The site on the bacterial molybdopterin synthase catalytic subunit poses a mixed chemical problem. A charged helix, a strand with exposed backbone and a tryptophan, and a loop carrying both acidic and basic residues lie close together. A binder has to cover the nonpolar patches while finding partners for the polar groups it buries.

Target sequence: MTEPVRIQAADFSQDEEIRALKASSKRMGGIATFLGCARDFSEGRSVSEISFDAYGSMALAEMNKLRSEAIERFKLLDARIVHRIGTVKGGDNIVFIAAGAEHRAAAFDGCRWMIDELKQRVPIWKKEITPQGDSWVTPHP

Starting nanobody: DVQLQESGGGLVQAGGSLRLSCAASGSVTFGDQAGWWRQAPGKEREFVARISRRGYITLADSVKGRFTISIDSAENTLALQMNRLKPEDTAVYYCFAENDRSYWGQGTQVTVSS

Predicted starting complex, target first:
Amino acid sequence: MTEPVRIQAADFSQDEEIRALKASSKRMGGIATFLGCARDFSEGRSVSEISFDAYGSMALAEMNKLRSEAIERFKLLDARIVHRIGTVKGGDNIVFIAAGAEHRAAAFDGCRWMIDELKQRVPIWKKEITPQGDSWVTPHP
Amino acid sequence: DVQLQESGGGLVQAGGSLRLSCAASGSVTFGDQAGWWRQAPGKEREFVARISRRGYITLADSVKGRFTISIDSAENTLALQMNRLKPEDTAVYYCFAENDRSYWGQGTQVTVSS
């Protein structure tokens, strides 16, 4: 079984994540998921590639803490969080969050809370990659 | 059009301090997260500091205890206070802001002499 919290360059499988979540408890009456995907268009222009970067072990540690807090706060049975780093293309997976609970309300609330907190607390950011490789130049309309 | 503008760089002796500022203009704000990266000659850009909309701060290990990041919402500016500077801190410092998309400044040079 994969670790429940991961930062990785490789893609992930939603089916495998859900299967691993269900394996942790047979008391799950509801599972809520969020799949974040790369878009092929942003702010009036086509985007061919997006690169994600994370501040090392600090990002992973914060994601683990976030999972533990979600489980305690929402009385989840289990939760899983996977975020990609490196270059992705439009339509590619970026992040997957799954929350399992006895009942659907806690699952939805925990899943929503986790993605909102991840965006605030975890040092992962994106940058756009141009054909020339000038990903650090501010884009202008 | 430049939407983020850095200032406050310069030459300083080791042990000294500098305060970098980044002003946002137009519709750009320090929305979901904002921060600083730096690039030394011949090296890749490296993370320095970030702050989220709700005030969550992350500092690189190399600058913890020495650098402080803040947002002045009234002035729409991002600041980096750099204390006890070392020659290893010599780099071009870039601010960034991330909302729906990413914005990066043109950079300001910080040089720390021994």

Numbering runs sequentially along each chain, without an antibody scheme. All structures and outcomes here come from computational predictions assessed at the interface, and none is measured. Every edit is to the binder, and each trial is compared with the reference, the best design up to that point.

## Trial 1: positions 53, 56 and 101

Here is the call for Arg53 to Lys, Tyr56 to Trp and Arg101 to Trp together: predicted binding is up. The contacts of the two CDR2 positions stay the same. In CDR3, Arg101 lies against target Glu43 but near the like charge of Arg45. Trp101 removes that repulsion and spreads over target Ser42, Glu43, Arg45, Val47, Glu128 and Thr130. This trial alone cannot apportion credit, and all three edits enter the reference.

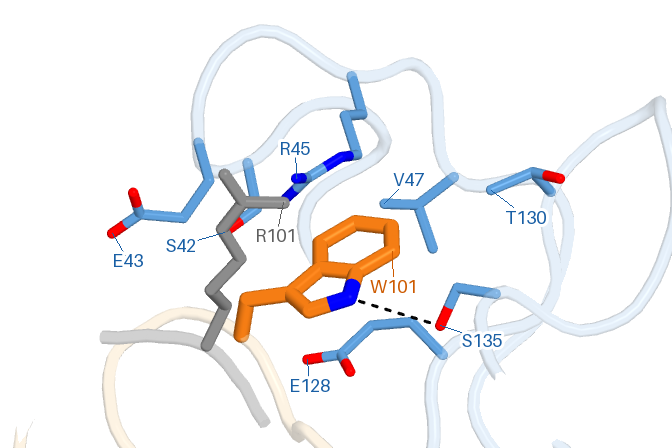
Arg101 to Trp near target Glu43, Arg45 and Val47, with the old side chain gray, the new one orange and target residues blue. Throughout, dashed lines are the polar contacts of just the one model drawn; the text follows the consensus of the predictions, so the two can differ.

## Trial 2: position 56

Returning Trp56 to Tyr has essentially no predicted effect on binding. Either ring rests against Gln120 and Arg121 on the target helix, so the larger one seems to add little. The reference keeps Trp56.

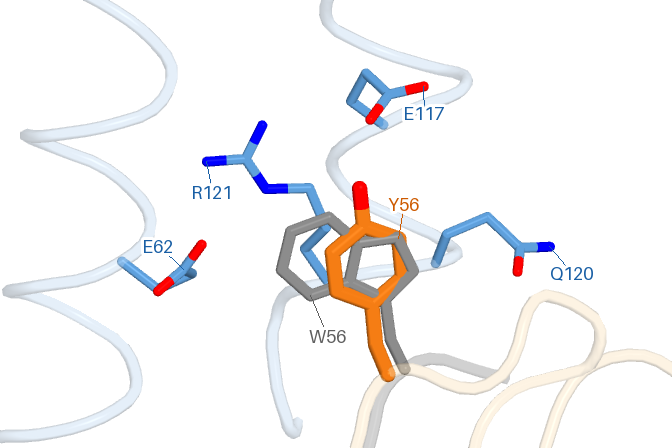
Trp56 to Tyr beside target Gln120 and Arg121.

## Trial 3: position 50

The takeaway for Arg50 to Ala is that predicted binding deteriorates. From CDR2, arginine donates a hydrogen bond to the target's Gln120 backbone and covers Pro123. Alanine does neither, touching target Trp125 instead, and neighboring contacts rearrange. Reaching that backbone probably takes a long donor, and Arg50 stays.

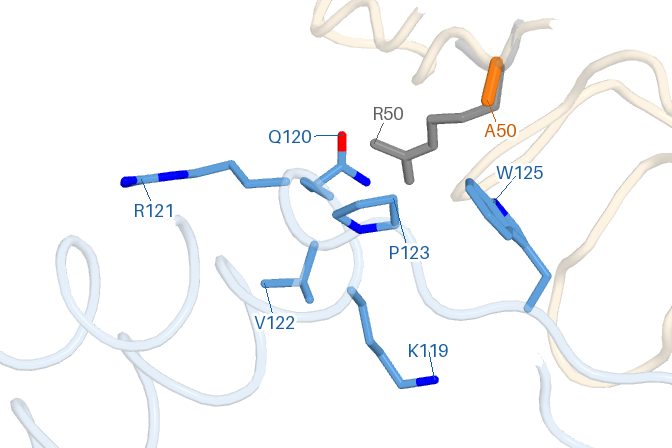
Arg50 to Ala near target Gln120, Pro123 and Trp125.

## Trial 4: position 100

For Asp100 to Gly, the call is that predicted binding is flat. This CDR3 residue gives up a salt bridge to target Arg39, while its backbone still bonds to Lys126. It also sheds a like charge near target Glu43, so loss and relief may cancel. The reference is unchanged.

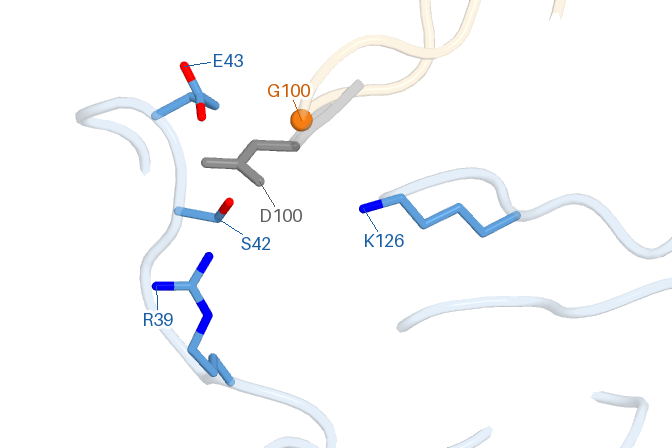
Asp100 to Gly near target Arg39, Glu43 and Lys126.

## Trial 5: position 58

Thr58 to Pro is predicted to reduce binding sharply. Threonine sits against target Pro123, whereas proline only grazes target Met58 and Arg121. Binder Gln33, Ser52 and Glu98 also lose hydrogen bonds to the target backbone, suggesting that proline distorts this end of CDR2 and shifts the wider fit. Thr58 stays.

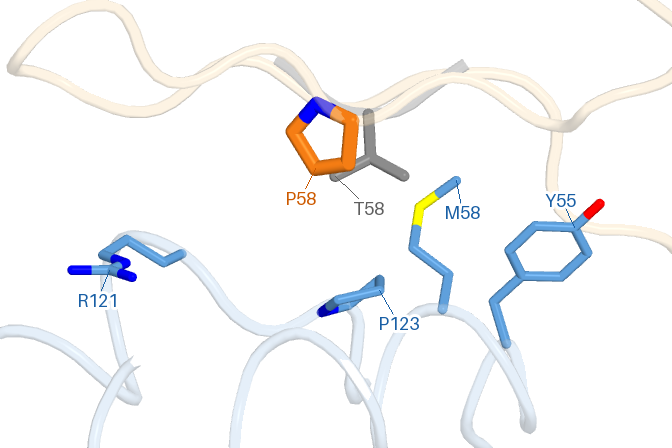
Thr58 to Pro near target Met58, Arg121 and Pro123.

## Trial 6: position 100

With Asp100 to Glu, predicted binding holds steady. The longer acid keeps the salt bridge to target Arg39 and avoids the close approach to Glu43's charge, yet brings no clear gain. Taken with the glycine result, this suggests a permissive position. Asp100 is retained.

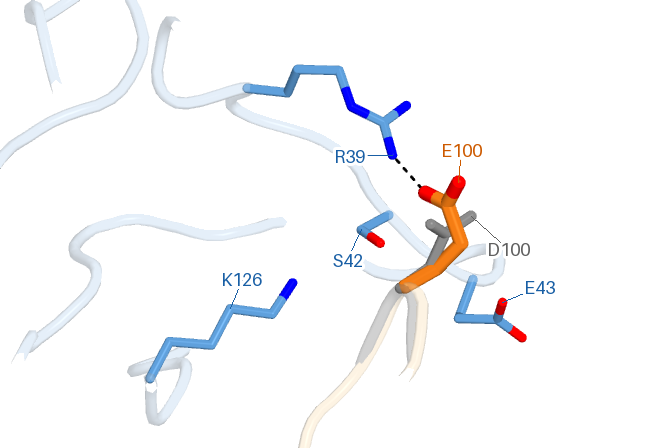
Asp100 to Glu near target Arg39 and Glu43.

## Trial 7: position 102

The call for Ser102 to Pro is that predicted binding is up by a wide margin. Serine hydrogen bonds to the target's Lys126 backbone and to Glu128. Proline trades those bonds for close contact along the target strand from Lys126 to Ile129, and binder Asp100 forms new bonds to the Ser42–Glu43 loop. The ring plausibly holds CDR3 in a shape that suits both surfaces. Pro102 joins the reference.

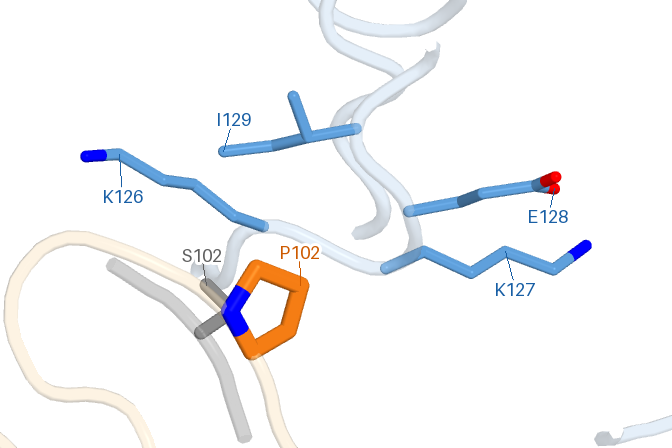
Ser102 to Pro along target Lys126, Lys127, Glu128 and Ile129.

## Trial 8: positions 53, 54 and 102

Lys53 to Asn, Arg54 to Tyr and Pro102 to Trp together greatly reduce predicted binding. The variant has no reliable placement, so its contacts cannot be read. It removes both the arginine that pairs with target Glu117 and the proline along the strand, and either could matter. None of the edits is kept.

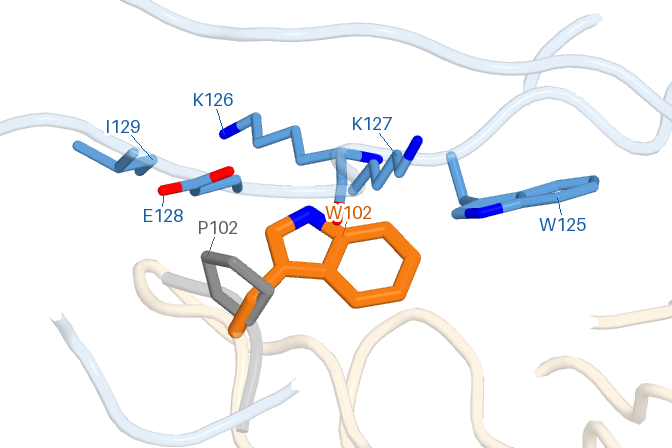
Pro102 to Trp near target Trp125 to Ile129, with the variant laid onto the earlier design's pose.

## Trial 9: position 103

The takeaway for Tyr103 to Ser is that predicted binding deteriorates. The CDR3 tyrosine hydrogen bonds to target Glu43, while serine makes no lasting contact. Both carry a hydroxyl, so the ring's reach is the likely difference. Tyr103 stays.

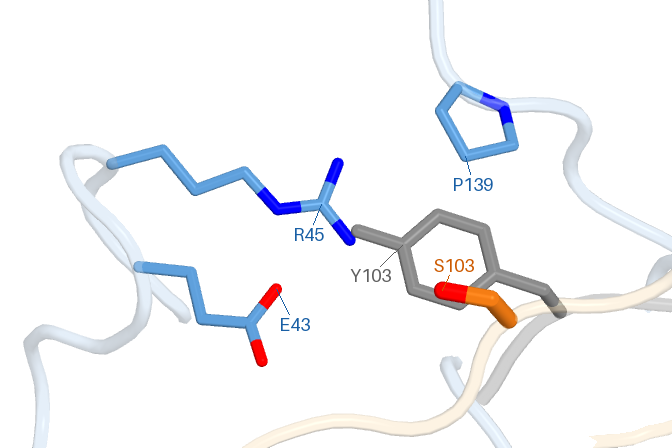
Tyr103 to Ser near target Glu43 and Arg45.

## Trial 10: position 56

For Trp56 to Tyr, now with Pro102 present, predicted binding is again flat. Tyrosine keeps the contact with target Gln120 and Arg121 and adds a hydrogen bond to Glu117, which may be too exposed to pay. The reference keeps Trp56.

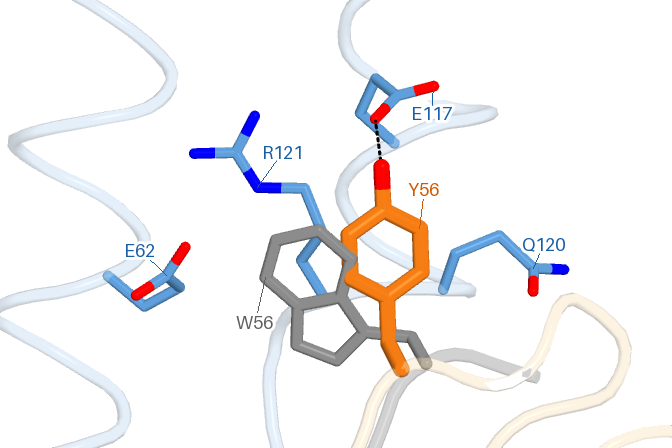
Trp56 to Tyr near target Glu117, Gln120 and Arg121.

## Trial 11: positions 33, 58 and 99

Gln33 to Gly, Thr58 to Val and Asn99 to Arg are predicted to reduce binding severely, leaving the binder's position uncertain. In the reference, Gln33 of CDR1 bonds to the target's Ile124 backbone and lies against Trp125, Thr58 meets target Pro123, and Asn99 hardly engages. Losing the glutamine is a plausible cause, but it is not isolated. All three edits are dropped.

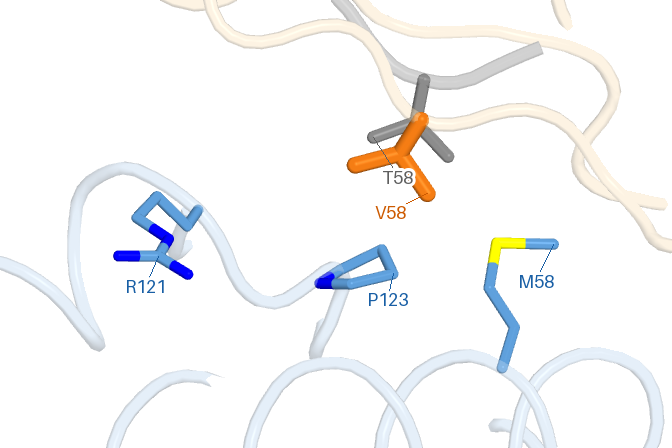
Thr58 to Val near target Met58, Arg121 and Pro123.

## Trial 12: position 101

With Trp101 to Arg, predicted binding deteriorates steeply. Tryptophan hydrogen bonds to target Ser42 and lies across Glu43, Arg45, Val47, Ile129 and Pro131. Arginine touches only target Glu43 and Glu128 and again puts positive charge near Arg45. This single reversal supports Trp101 as the main source of the first trial's gain, and it stays.

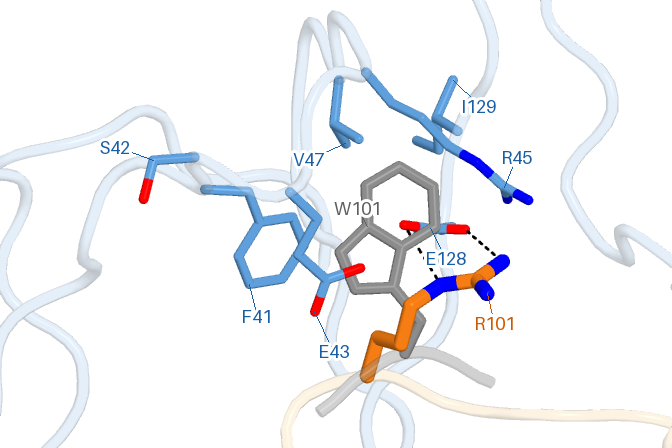
Trp101 to Arg near target Ser42, Glu43, Arg45 and Val47.

## Trial 13: positions 52, 59 and 103

The call for Ser52 to Phe, Leu59 to Phe and Tyr103 to Phe is that predicted binding is far down, with no dependable model of the complex. The edits remove the hydroxyls that bond to target Gln120 and Glu43, and a ring at binder position 52 may crowd the helix. Their shares cannot be separated, and the reference stands.

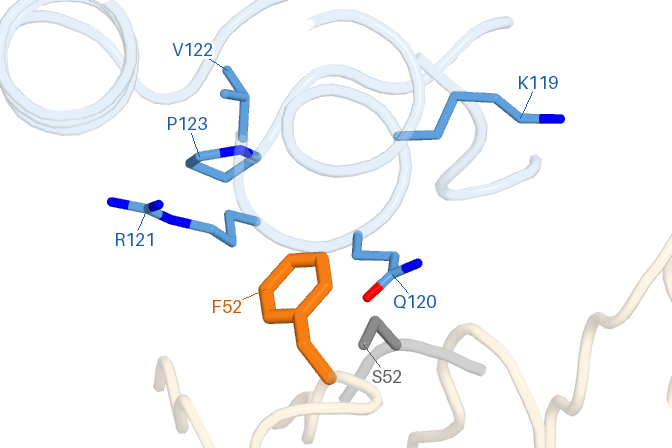
Ser52 to Phe near target Lys119, Gln120 and Arg121.

## Trial 14: positions 50, 58 and 96

Arg50 to Lys, Thr58 to Asn and Phe96 to Tyr together do little to predicted binding. Lysine keeps the bond to the target's Gln120 backbone but loses one to Lys119. Asparagine still meets target Pro123, adding contact with Met58 and a bond to Arg121's backbone. Tyrosine stays against target Trp125 and bonds to Lys126's backbone. Gains and losses may offset, and the edits are not adopted.

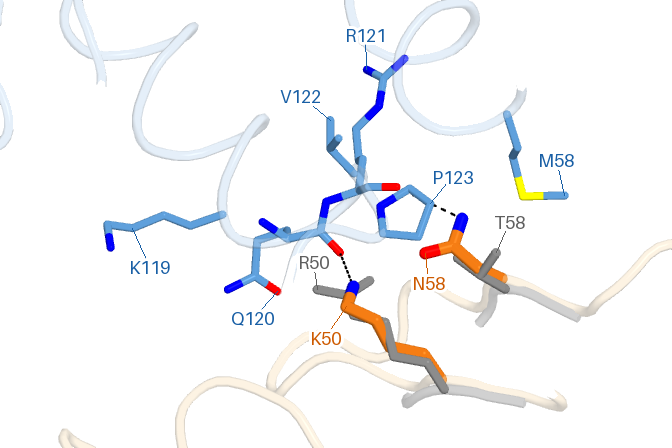
Arg50 to Lys and Thr58 to Asn near target Met58, Gln120, Arg121 and Pro123.

## Trial 15: position 99

The takeaway for Asn99 to Ser is that predicted binding holds steady. A glancing contact with target Glu43 becomes a hydrogen bond, perhaps only replacing one that water would supply. The reference keeps Asn99.

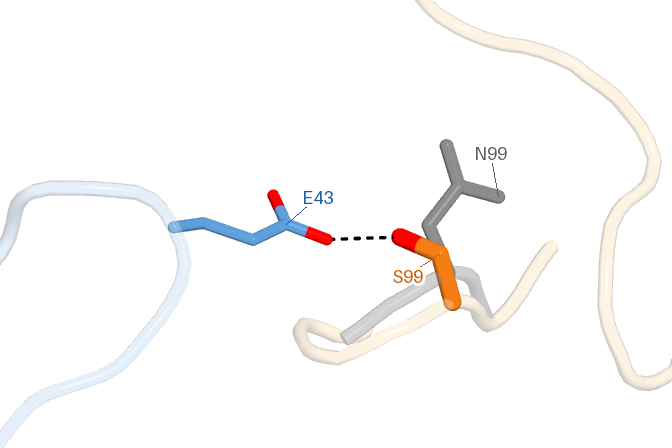
Asn99 to Ser beside target Glu43.

## Trial 16: position 54

For Arg54 to Tyr, predicted binding is far down. Tyrosine preserves this CDR2 residue's backbone bond and side-chain contact with target Gln120, but the salt bridge to Glu117 disappears. The charge pair therefore appears important, and this edit could account for much of the loss in trial 8. Arg54 stays.

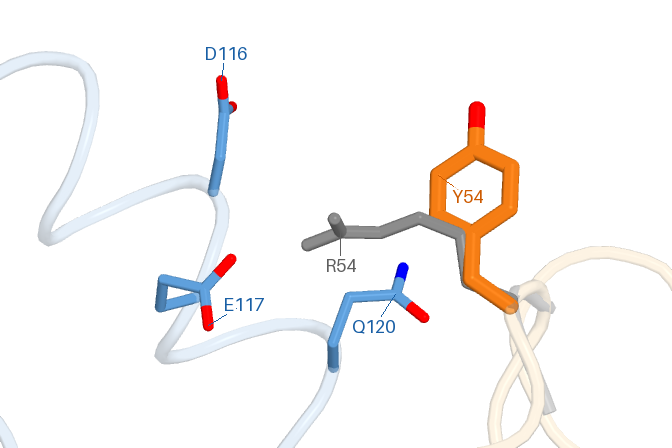
Arg54 to Tyr near target Asp116, Glu117 and Gln120.

## Trial 17: positions 50, 54 and 102

Arg50 to Lys, Arg54 to Gly and Pro102 to Ser are predicted to reduce binding greatly, and no trustworthy placement emerges. Lys50 is tolerated in trial 14, so the likelier causes are losing the salt bridge to target Glu117 and the proline along the strand. None is carried forward.

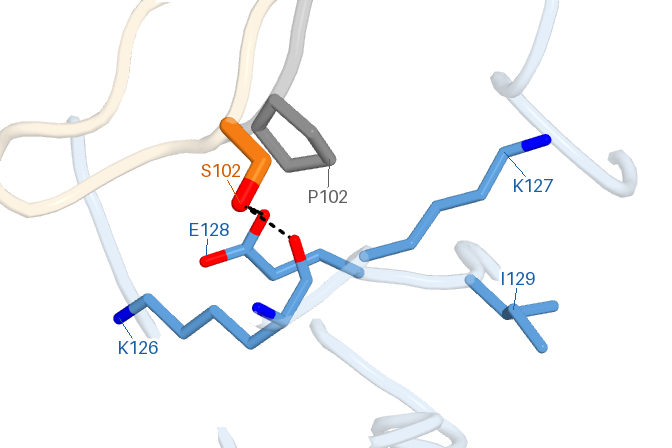
Pro102 to Ser along target Lys126 to Ile129.

## Trial 18: positions 99, 101 and 102

With Asn99 to Leu, Trp101 to Arg and Pro102 to Arg, predicted binding deteriorates heavily. The pose is too uncertain to interpret. Arg101 is already costly alone, and another cation near target Lys126 and Lys127, in place of proline, may compound the loss. The reference is unchanged.

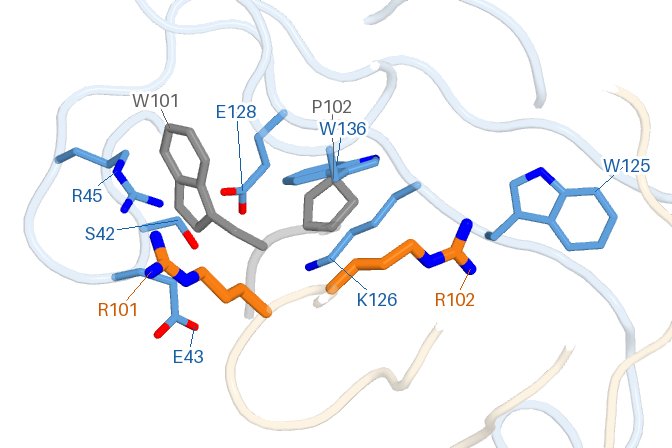
Trp101 to Arg and Pro102 to Arg near target Glu43, Arg45, Lys126 and Glu128.

## What the target wants

The overall best is the design from trial 7, carrying Lys53, Trp56, Trp101 and Pro102. Its interface is confidently modelled, and its predicted binding is far better than the start's.

Final nanobody: DVQLQESGGGLVQAGGSLRLSCAASGSVTFGDQAGWWRQAPGKEREFVARISKRGWITLADSVKGRFTISIDSAENTLALQMNRLKPEDTAVYYCFAENDWPYWGQGTQVTVSS

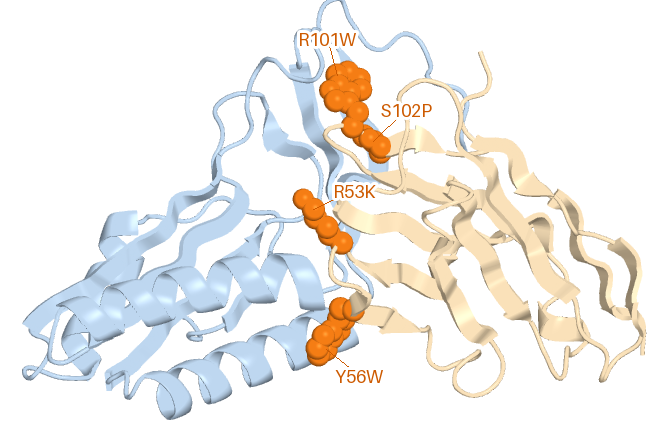
The whole final complex, with the target pale blue, the binder pale orange and side chains that differ from the start as orange spheres.

Along the target's loop and strand, the predictions favor a broad, neutral aromatic at binder position 101, proline at 102, and a tyrosine at 103 that reaches target Glu43. At the helix, they favor arginine at binder position 54 to pair with target Glu117, and a long donor at 50 for the backbone around target Gln120. Binder Gln33, Trp37, Phe47 and Phe96 surround target Trp125, though none is tested alone.

Binder position 56 accepts either ring tried, and 99 and 100 show some latitude, with an extra hydrogen bond at 56 or 99 bringing no clear predicted gain. The predictions argue against proline at binder position 58, short side chains at 50 or 103, losing the charge at 54, and putting a cation at 101 beside the target's Arg45.